The binder covered a largely helical surface of a flavin reductase from Catenuloplanes, where alanine, valine, methionine and leucine side chains lay among polar residues and several arginines. The structures and binding effects described here were all computed, and none of the designs was made or assayed.

Target sequence: MNDSRITSSDAGPPGVRHIPDSAWQCARCGSEWPCESYKRTALRDYRRNRVALAMLMATYLHRFARDRPAAECVRAGARFLGWCRTRRPGRAAW

Starting minibinder, 94 residues: MKRRRRKKLLKKFVRSFKKVIRQLKREGEPISSLDDVVFYIRALVLALKFFDVKVDDEDIDYIVKELVKEMKGFGSESDVKRIKKAFRAFLKED

Here is the predicted structure of the unmutated complex.
């Protein structure tokens, strides 16, 4: 009952954030994971190491593909990797 | 491109891979078999392709040598051969 009252991201609760559930939806906000909050935090935390970010997301992509039919994986590259380069000055997002 | 800059980029990929492995271990994904190592090689190859980083056989030898140092128990000649074979096969996939 008390757990249903979590309404906002806190600055430091251990262990629980915008993480994927078994359906690969965000356990906190219910959106498709990676959700916007996760992506924003990840882009900030990996600002100096987008290679590590892309490797981490590729690991999640591969895990996602193992758990799902091939038809659901057609857009997985864009879903997990396509945002890892977002916000480069002077370049269109591709 | 200068050979020195390429070596620095490959070192960054190896260092980033170590960070990702440690992250996944904290999430309960220990590396306990050669199949786990091959799984992480696939994620590394996806990241290389995402950044459009071309690697030759010398680069593969370097990367695999550094990875087996990190993943104790997987440094035998037959393990290294199998890991390199998987690496090359994943590079050929679309």
């Amino acid at each position: 009952m008390n757990d249903s009252r979590i309404t906002s991201s806190d600055a430091g609760p251990p262990g629980v954030r915008h993480i994927p559930d078994s359906a690969w939806q965000c356990a906190r906000c219910g959106s498709e994971w990676p959700c916007e909050s996760y992506k924003r935090t990840a882009l900030r935390d990996y600002r100096r190491n987008r290679v590590a970010l892309a490797m981490l997301m590729a690991t999640y992509l591969h895990r996602f593909a193992r758990d799902r039919p091939a038809a659901e994986c057609v857009r997985a590259g864009a879903r997990f990797l396509g945002w890892c380069r977002t916000r480069r000055p002077g370049r269109a997002a591709w | 491109m200068k050979r020195r800059r390429r070596k620095k980029l490959l070192k960054k990929f190896v260092r980033s891979f170590k960070k990702v492995i440690r992250q996944l271990k904290r999430e309960g994904e220990p590396i306990s078999s050669l199949d786990d190592v091959v799984f992480y090689i696939r994620a590394l190859v996806l990241a290389l392709k995402f950044f459009d980083v071309k690697v030759d056989d010398e680069d593969i030898d370097y990367i695999v040598k550094e990875l087996v140092k990190e993943m104790k128990g997987f440094g035998s000649e037959s393990d290294v051969k199998r890991i390199k074979k998987a690496f090359r096969a994943f590079l050929k996939e679309d």

Binder helices 1 and 2 lay against the target helix carrying Val51, Met55, Thr59 and His62. Each candidate was compared with the parent, the best design up to that point. Below, mutated residues belong to the binder, and the partners they touched belong to the target.

## Candidate 1

Phe39, on helix 2 against the target's His62 and Arg66, was mutated to Asn. This was predicted to be neutral, and the parent stayed. Asn39 hydrogen-bonded to His62, perhaps offsetting the packing lost at Arg66 and elsewhere.

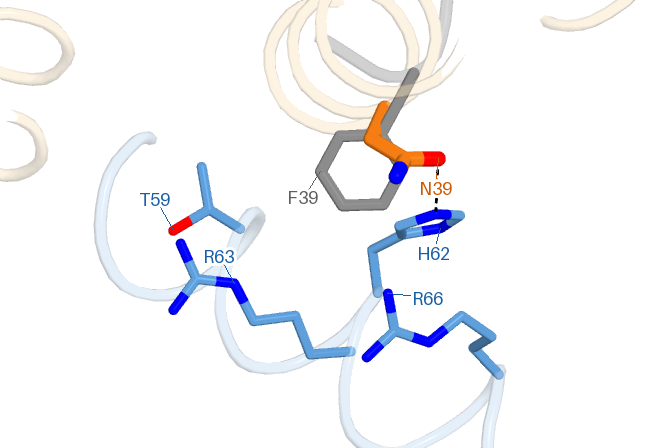
Phe39 to Asn (old side chain gray, new orange), with target Thr59, His62, Arg63 and Arg66 in blue. Only one of the repeated predictions is pictured each time, with dashes for its possible hydrogen bonds; the text goes by what most predictions agree on, which may be fewer bonds.

## Candidate 2

Ser16 to Asn came with Phe51 to Ala. On helix 1, Ser16 had hydrogen-bonded to Asn49 and touched Val51 and Ala52; on helix 2, Phe51 had covered Arg50, Val51, Ala54 and Arg85. The pair was expected to hurt and was dropped. No reliable pose emerged; losing the ring's packing was a plausible cause, but neither mutation was tried alone.

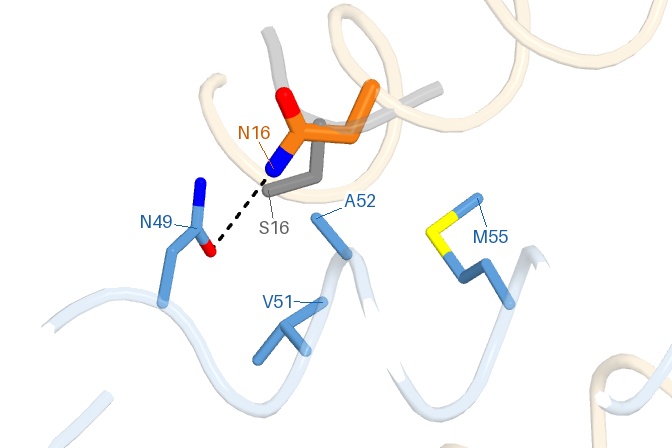
Ser16 to Asn beside target Asn49, Val51, Ala52 and Met55.

## Candidate 3

Phe50 to Ile replaced a helix 2 residue that touched Leu81, Cys84 and Arg85 and made a backbone hydrogen bond with Arg85. The predicted effect was negative, so Phe50 remained. The binder could not be placed with confidence; a branched side chain may have substituted poorly for the flat ring.

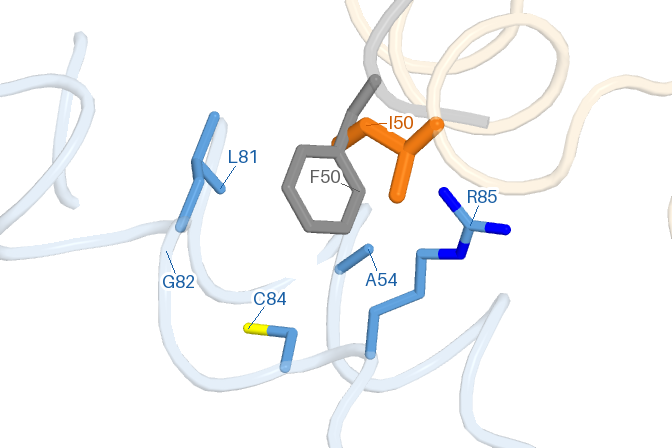
Phe50 to Ile near target Ala54, Leu81, Cys84 and Arg85.

## Candidate 4

Phe50 to Tyr and Phe51 to His altered both rings beside the target's Arg85. A large predicted loss ruled the pair out. The binding geometry was uncertain, though added polarity at either position may have suited this patch badly.

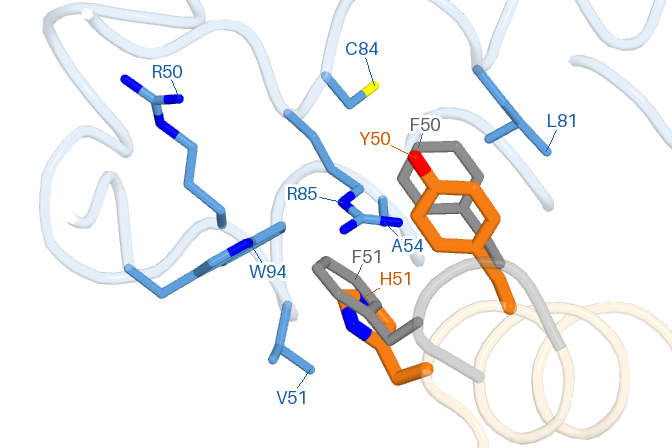
Phe50 to Tyr and Phe51 to His near target Val51, Ala54, Leu81 and Arg85.

## Candidate 5

Phe39 to Ile revisited the ring on His62 and Arg66. It was predicted to be beneficial and became the parent. Ile39 only grazed those residues, and binder Glu27 lost its hydrogen bond to Tyr60, so the contacts did not explain the gain.

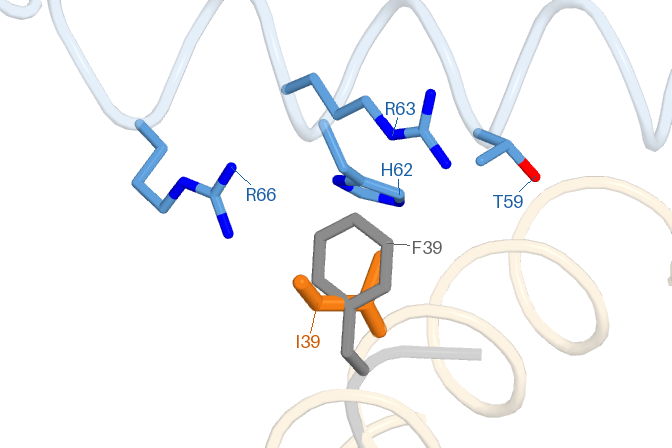
Phe39 to Ile beside target His62 and Arg66.

## Candidate 6

Ala43 to Gly removed a helix 2 methyl group resting on Ala58 and Thr59. The mutation was predicted to destabilize the complex and was discarded. With no dependable pose, the cause was unclear; this particular parent may have needed alanine's packing or helix preference.

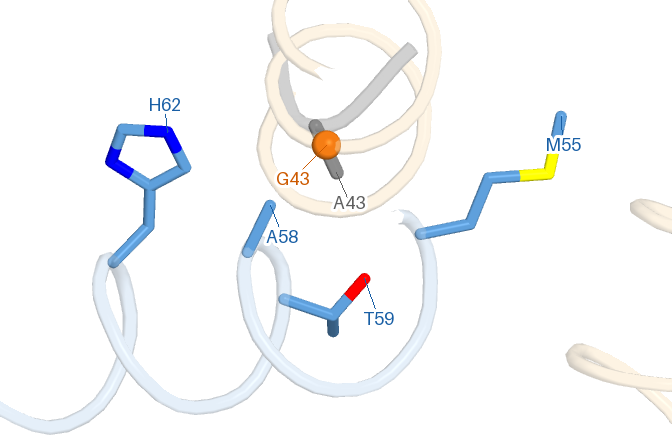
Ala43 to Gly facing target Ala58 and Thr59.

## Candidate 7

Ser16 to Ala, Phe17 to Arg, Glu29 to Leu and Ala43 to Pro came together. Ser16 had hydrogen-bonded to Asn49, Phe17 had touched Met55, Glu29 in the loop had formed a salt bridge with Arg63, and Ala43 had faced Ala58 and Thr59. The result was a predicted gain, and all four were carried forward.

Ala16 lay against Ala52 and Met55, while binder Arg17 kept the Met55 contact and hydrogen-bonded to Thr59. Leu29 met Tyr60, and Pro43 kept alanine's partners. Binder Val20 also regained Met55. Better nonpolar coverage may have helped, but no single mutation could be credited.

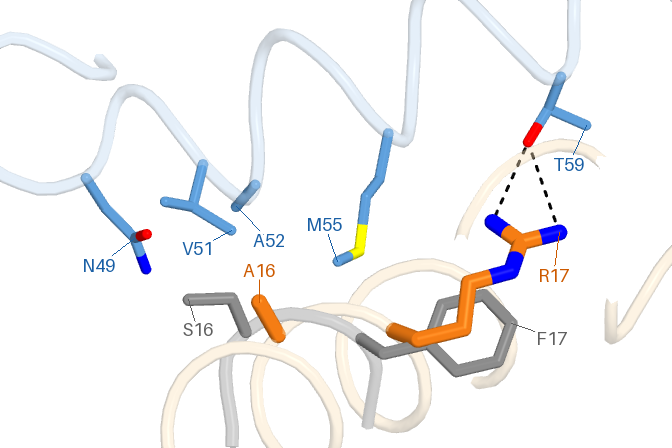
Ser16 to Ala and Phe17 to Arg near target Ala52, Met55 and Thr59.

## Candidate 8

Phe13 to Trp, Ala16 to Ile, Val20 to Ile and Phe51 to Trp enlarged four side chains that together covered Arg50, Val51, Ala52, Ala54, Met55 and Leu56. The set was predicted to be deleterious and was dropped. Both tryptophans reached the target's Trp94, but Ile16 lost Met55, and binder Leu29, Leu46 and Phe50 also lost contacts. The added bulk may have shifted the binder's seating.

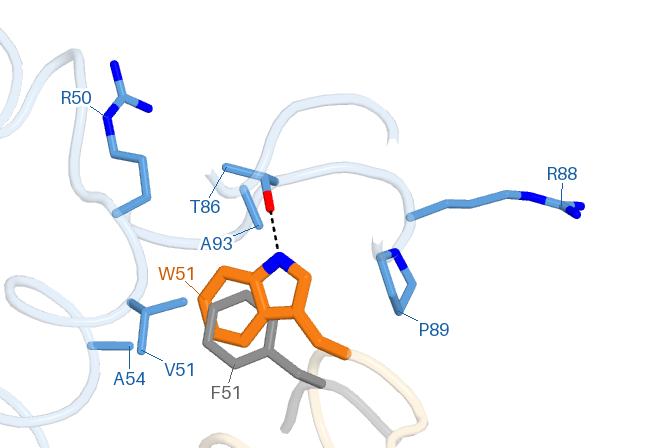
Phe51 to Trp near target Arg50, Val51, Ala54, Pro89 and Ala93.

## Candidate 9

Phe13 to Tyr changed a helix 1 ring on Val51 and Met55, and Leu29 to Ile changed the loop's contact with Tyr60. The predicted effect was strongly negative, leaving the parent in place. Tyr13 kept both partners, Ile29 moved to Arg63, and binder Arg17 lost its bond to Thr59. A hydroxyl on a nonpolar patch may have been costly, although its effect was not isolated.

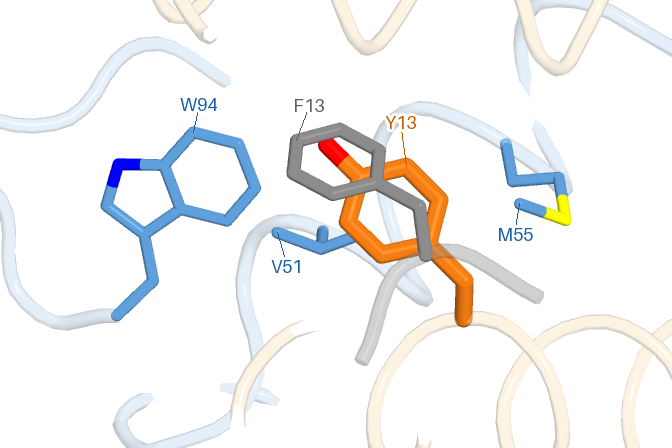
Phe13 to Tyr beside target Val51, Met55 and Trp94.

## Candidate 10

Phe50, then touching Ala54, Leu81, Cys84 and Arg85, was mutated to Trp. This was expected to hurt badly and was not kept. Trp50 retained only Arg85, suggesting that the larger ring did not fit the same space.

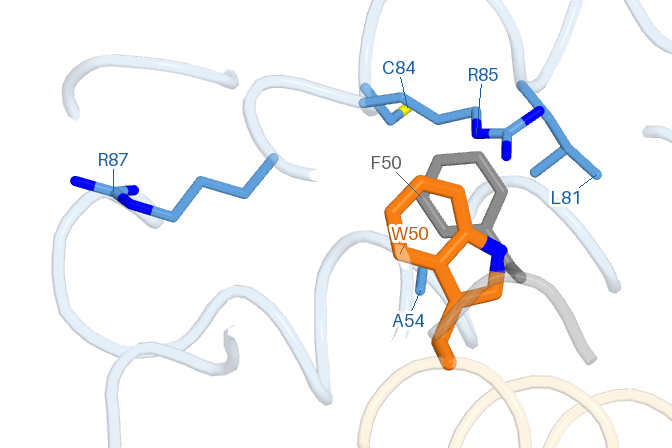
Phe50 to Trp near target Ala54, Leu81, Cys84 and Arg85.

## Candidate 11

Pro43 to Gly removed the ring lying on Ala58 and Thr59. It was predicted to stabilize the complex and gave a new parent. Gly43 made only faint contact and binder Arg17 lost its partners, but along helix 1, Lys19 gained Tyr46, Gln23 gained Leu56 and Glu27 gained Ile19. Removing a proline from the helix may have let the binder settle differently. Glycine had fared worse than alanine in an earlier parent, so its value seemed to depend on its surroundings and on what it replaced.

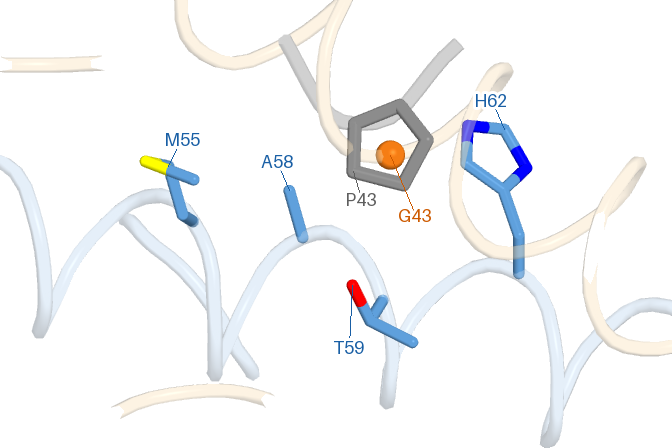
Pro43 to Gly facing target Ala58, Thr59 and His62.

## Candidate 12

Phe13 to Ile exchanged the ring on Val51 and Met55 for a branched chain. The predicted loss was large, and Phe13 stayed. Ile13 touched the same residues, but binder Ala16 lost Met55 and Leu29 lost Trp24 and Arg63. Shape probably mattered here as well as hydrophobicity.

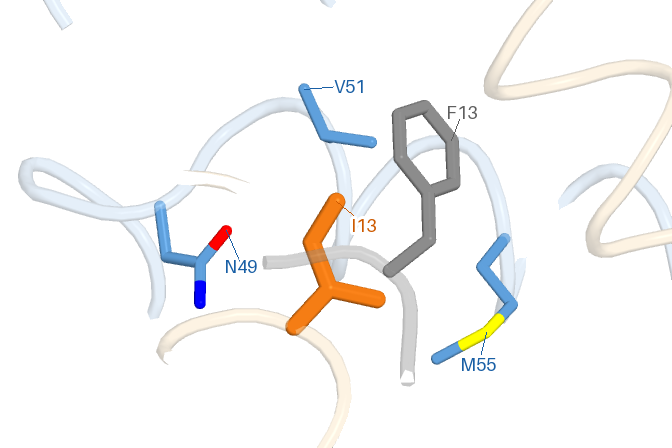
Phe13 to Ile beside target Asn49, Val51 and Met55.

## Candidate 13

Arg26 on helix 1, which made a backbone hydrogen bond with the target's Arg17, was mutated to Lys. Little change was predicted, and the parent was retained. The bond persisted, presumably because it did not depend on which basic side chain was present.

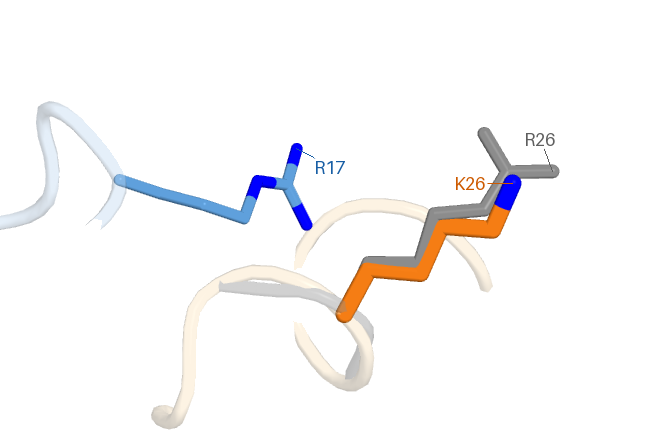
Arg26 to Lys beside target Arg17.

## Candidate 14

Ile39, by then packed against His62, Arg63 and Arg66, was returned to Phe. The reversal was predicted to be strongly deleterious and was rejected. Phe39 touched Thr59 and His62, while binder Glu27 lost Ile19 and Tyr38, and Ala16 lost Met55. The ring may have shifted the binder enough to disturb helix 1.

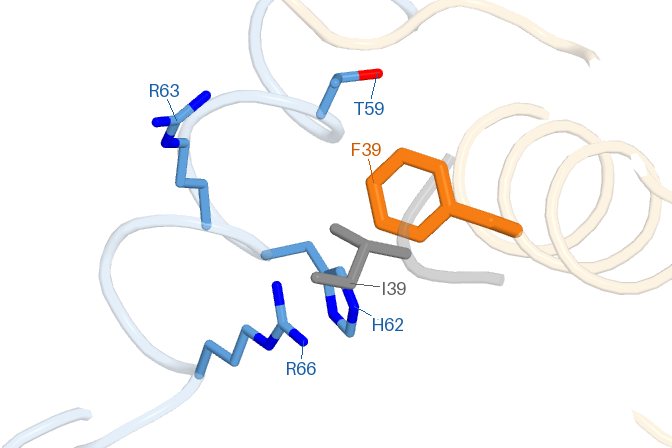
Ile39 to Phe near target Thr59, His62, Arg63 and Arg66.

## Candidate 15

Leu29 to Pro accompanied Leu46 to Thr. Leu29 had touched Trp24 and Tyr60, with a backbone hydrogen bond to Arg63; Leu46 on helix 2 had covered Ala58, Leu61 and Leu81. The predicted effect was positive, and both entered the parent. Pro29 kept the backbone bond and rested on Arg63, while Thr46 kept Ala58 and hydrogen-bonded to His62. The new bond, a stiffer loop or both may have outweighed the lost contacts.

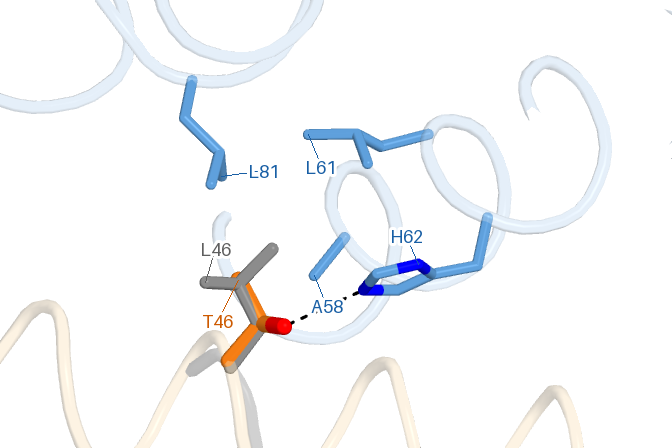
Leu46 to Thr near target Ala58, Leu61, His62 and Leu81.

## Candidate 16

Leu24 to Lys changed a helix 1 residue seated among Leu56, Thr59 and Tyr60. It was predicted to destabilize the complex greatly and was discarded. Lys24 found no lasting partner, and binder Ala16, Lys19 and Val20 lost contacts. The cost of burying a charge was the likely reason.

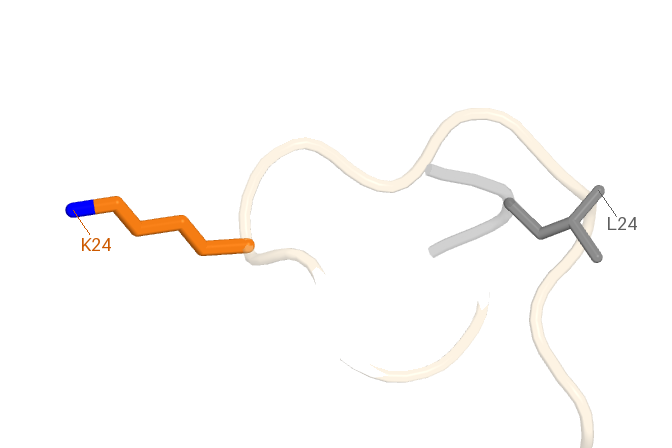
Leu24 to Lys, with the old binder overlaid on the new pose and no target residue near enough to draw.

## Candidate 17

Glu27 to Asp shortened a helix 1 side chain that touched Ile19 and hydrogen-bonded to Tyr38 and Tyr60. This was predicted to be neutral, so Glu27 stayed. Asp27 kept Ile19 and formed a salt bridge with the target's Arg17, while binder Gln23 and Gly28 gained hydrogen bonds. These may have balanced the bonds given up.

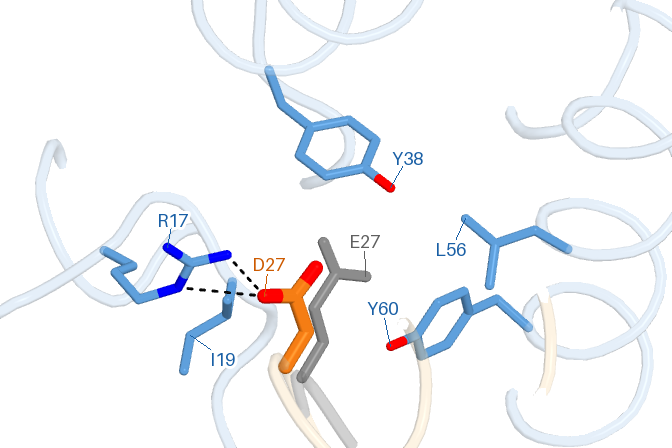
Glu27 to Asp near target Arg17, Ile19, Tyr38 and Tyr60.

## The final design

Candidate 15 was the best overall, with a large predicted gain over the start and a confidently modelled interface. It carried Ser16 to Ala, Phe17 to Arg, Glu29 to Pro, Phe39 to Ile, Ala43 to Gly and Leu46 to Thr.

Final sequence: MKRRRRKKLLKKFVRARKKVIRQLKREGPPISSLDDVVIYIRGLVTALKFFDVKVDDEDIDYIVKELVKEMKGFGSESDVKRIKKAFRAFLKED

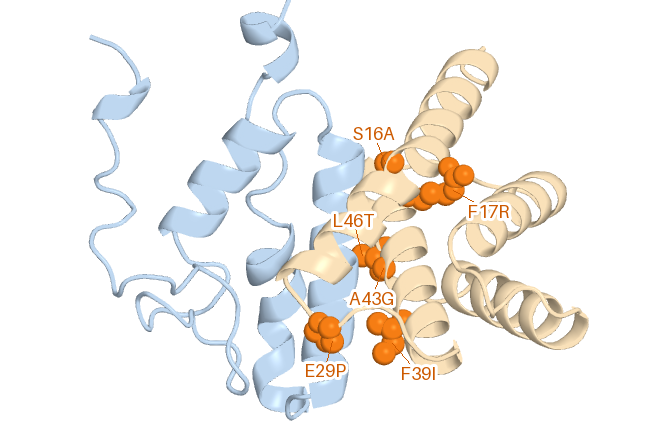
The final complex, target pale blue and binder pale orange, with side chains that differ from the start as orange spheres.

The predictions favored closely fitted nonpolar side chains along the target helix from Val51 to Tyr60. Binder Phe13, Ala16, Val20, Leu44 and Ala47 surrounded Met55, Leu24 covered Leu56, Thr59 and Tyr60, and Phe50 and Phe51 met Ala54. Ile was preferred to Phe at binder position 39. At position 43, Gly was preferred to Pro, though not to Ala in an earlier parent.

Around this core, the favored design made hydrogen bonds from Glu27 to Tyr38 and Tyr60, from Thr46 to His62, and through the backbone from Pro29 to Arg63. Swaps that preserved charge at binder positions 26 and 27 were tolerated. The predictions argued against a charge at position 24, enlarging several core residues at once, and replacing the phenylalanines at 13, 50 and 51, although Phe51 was only ever changed alongside other residues.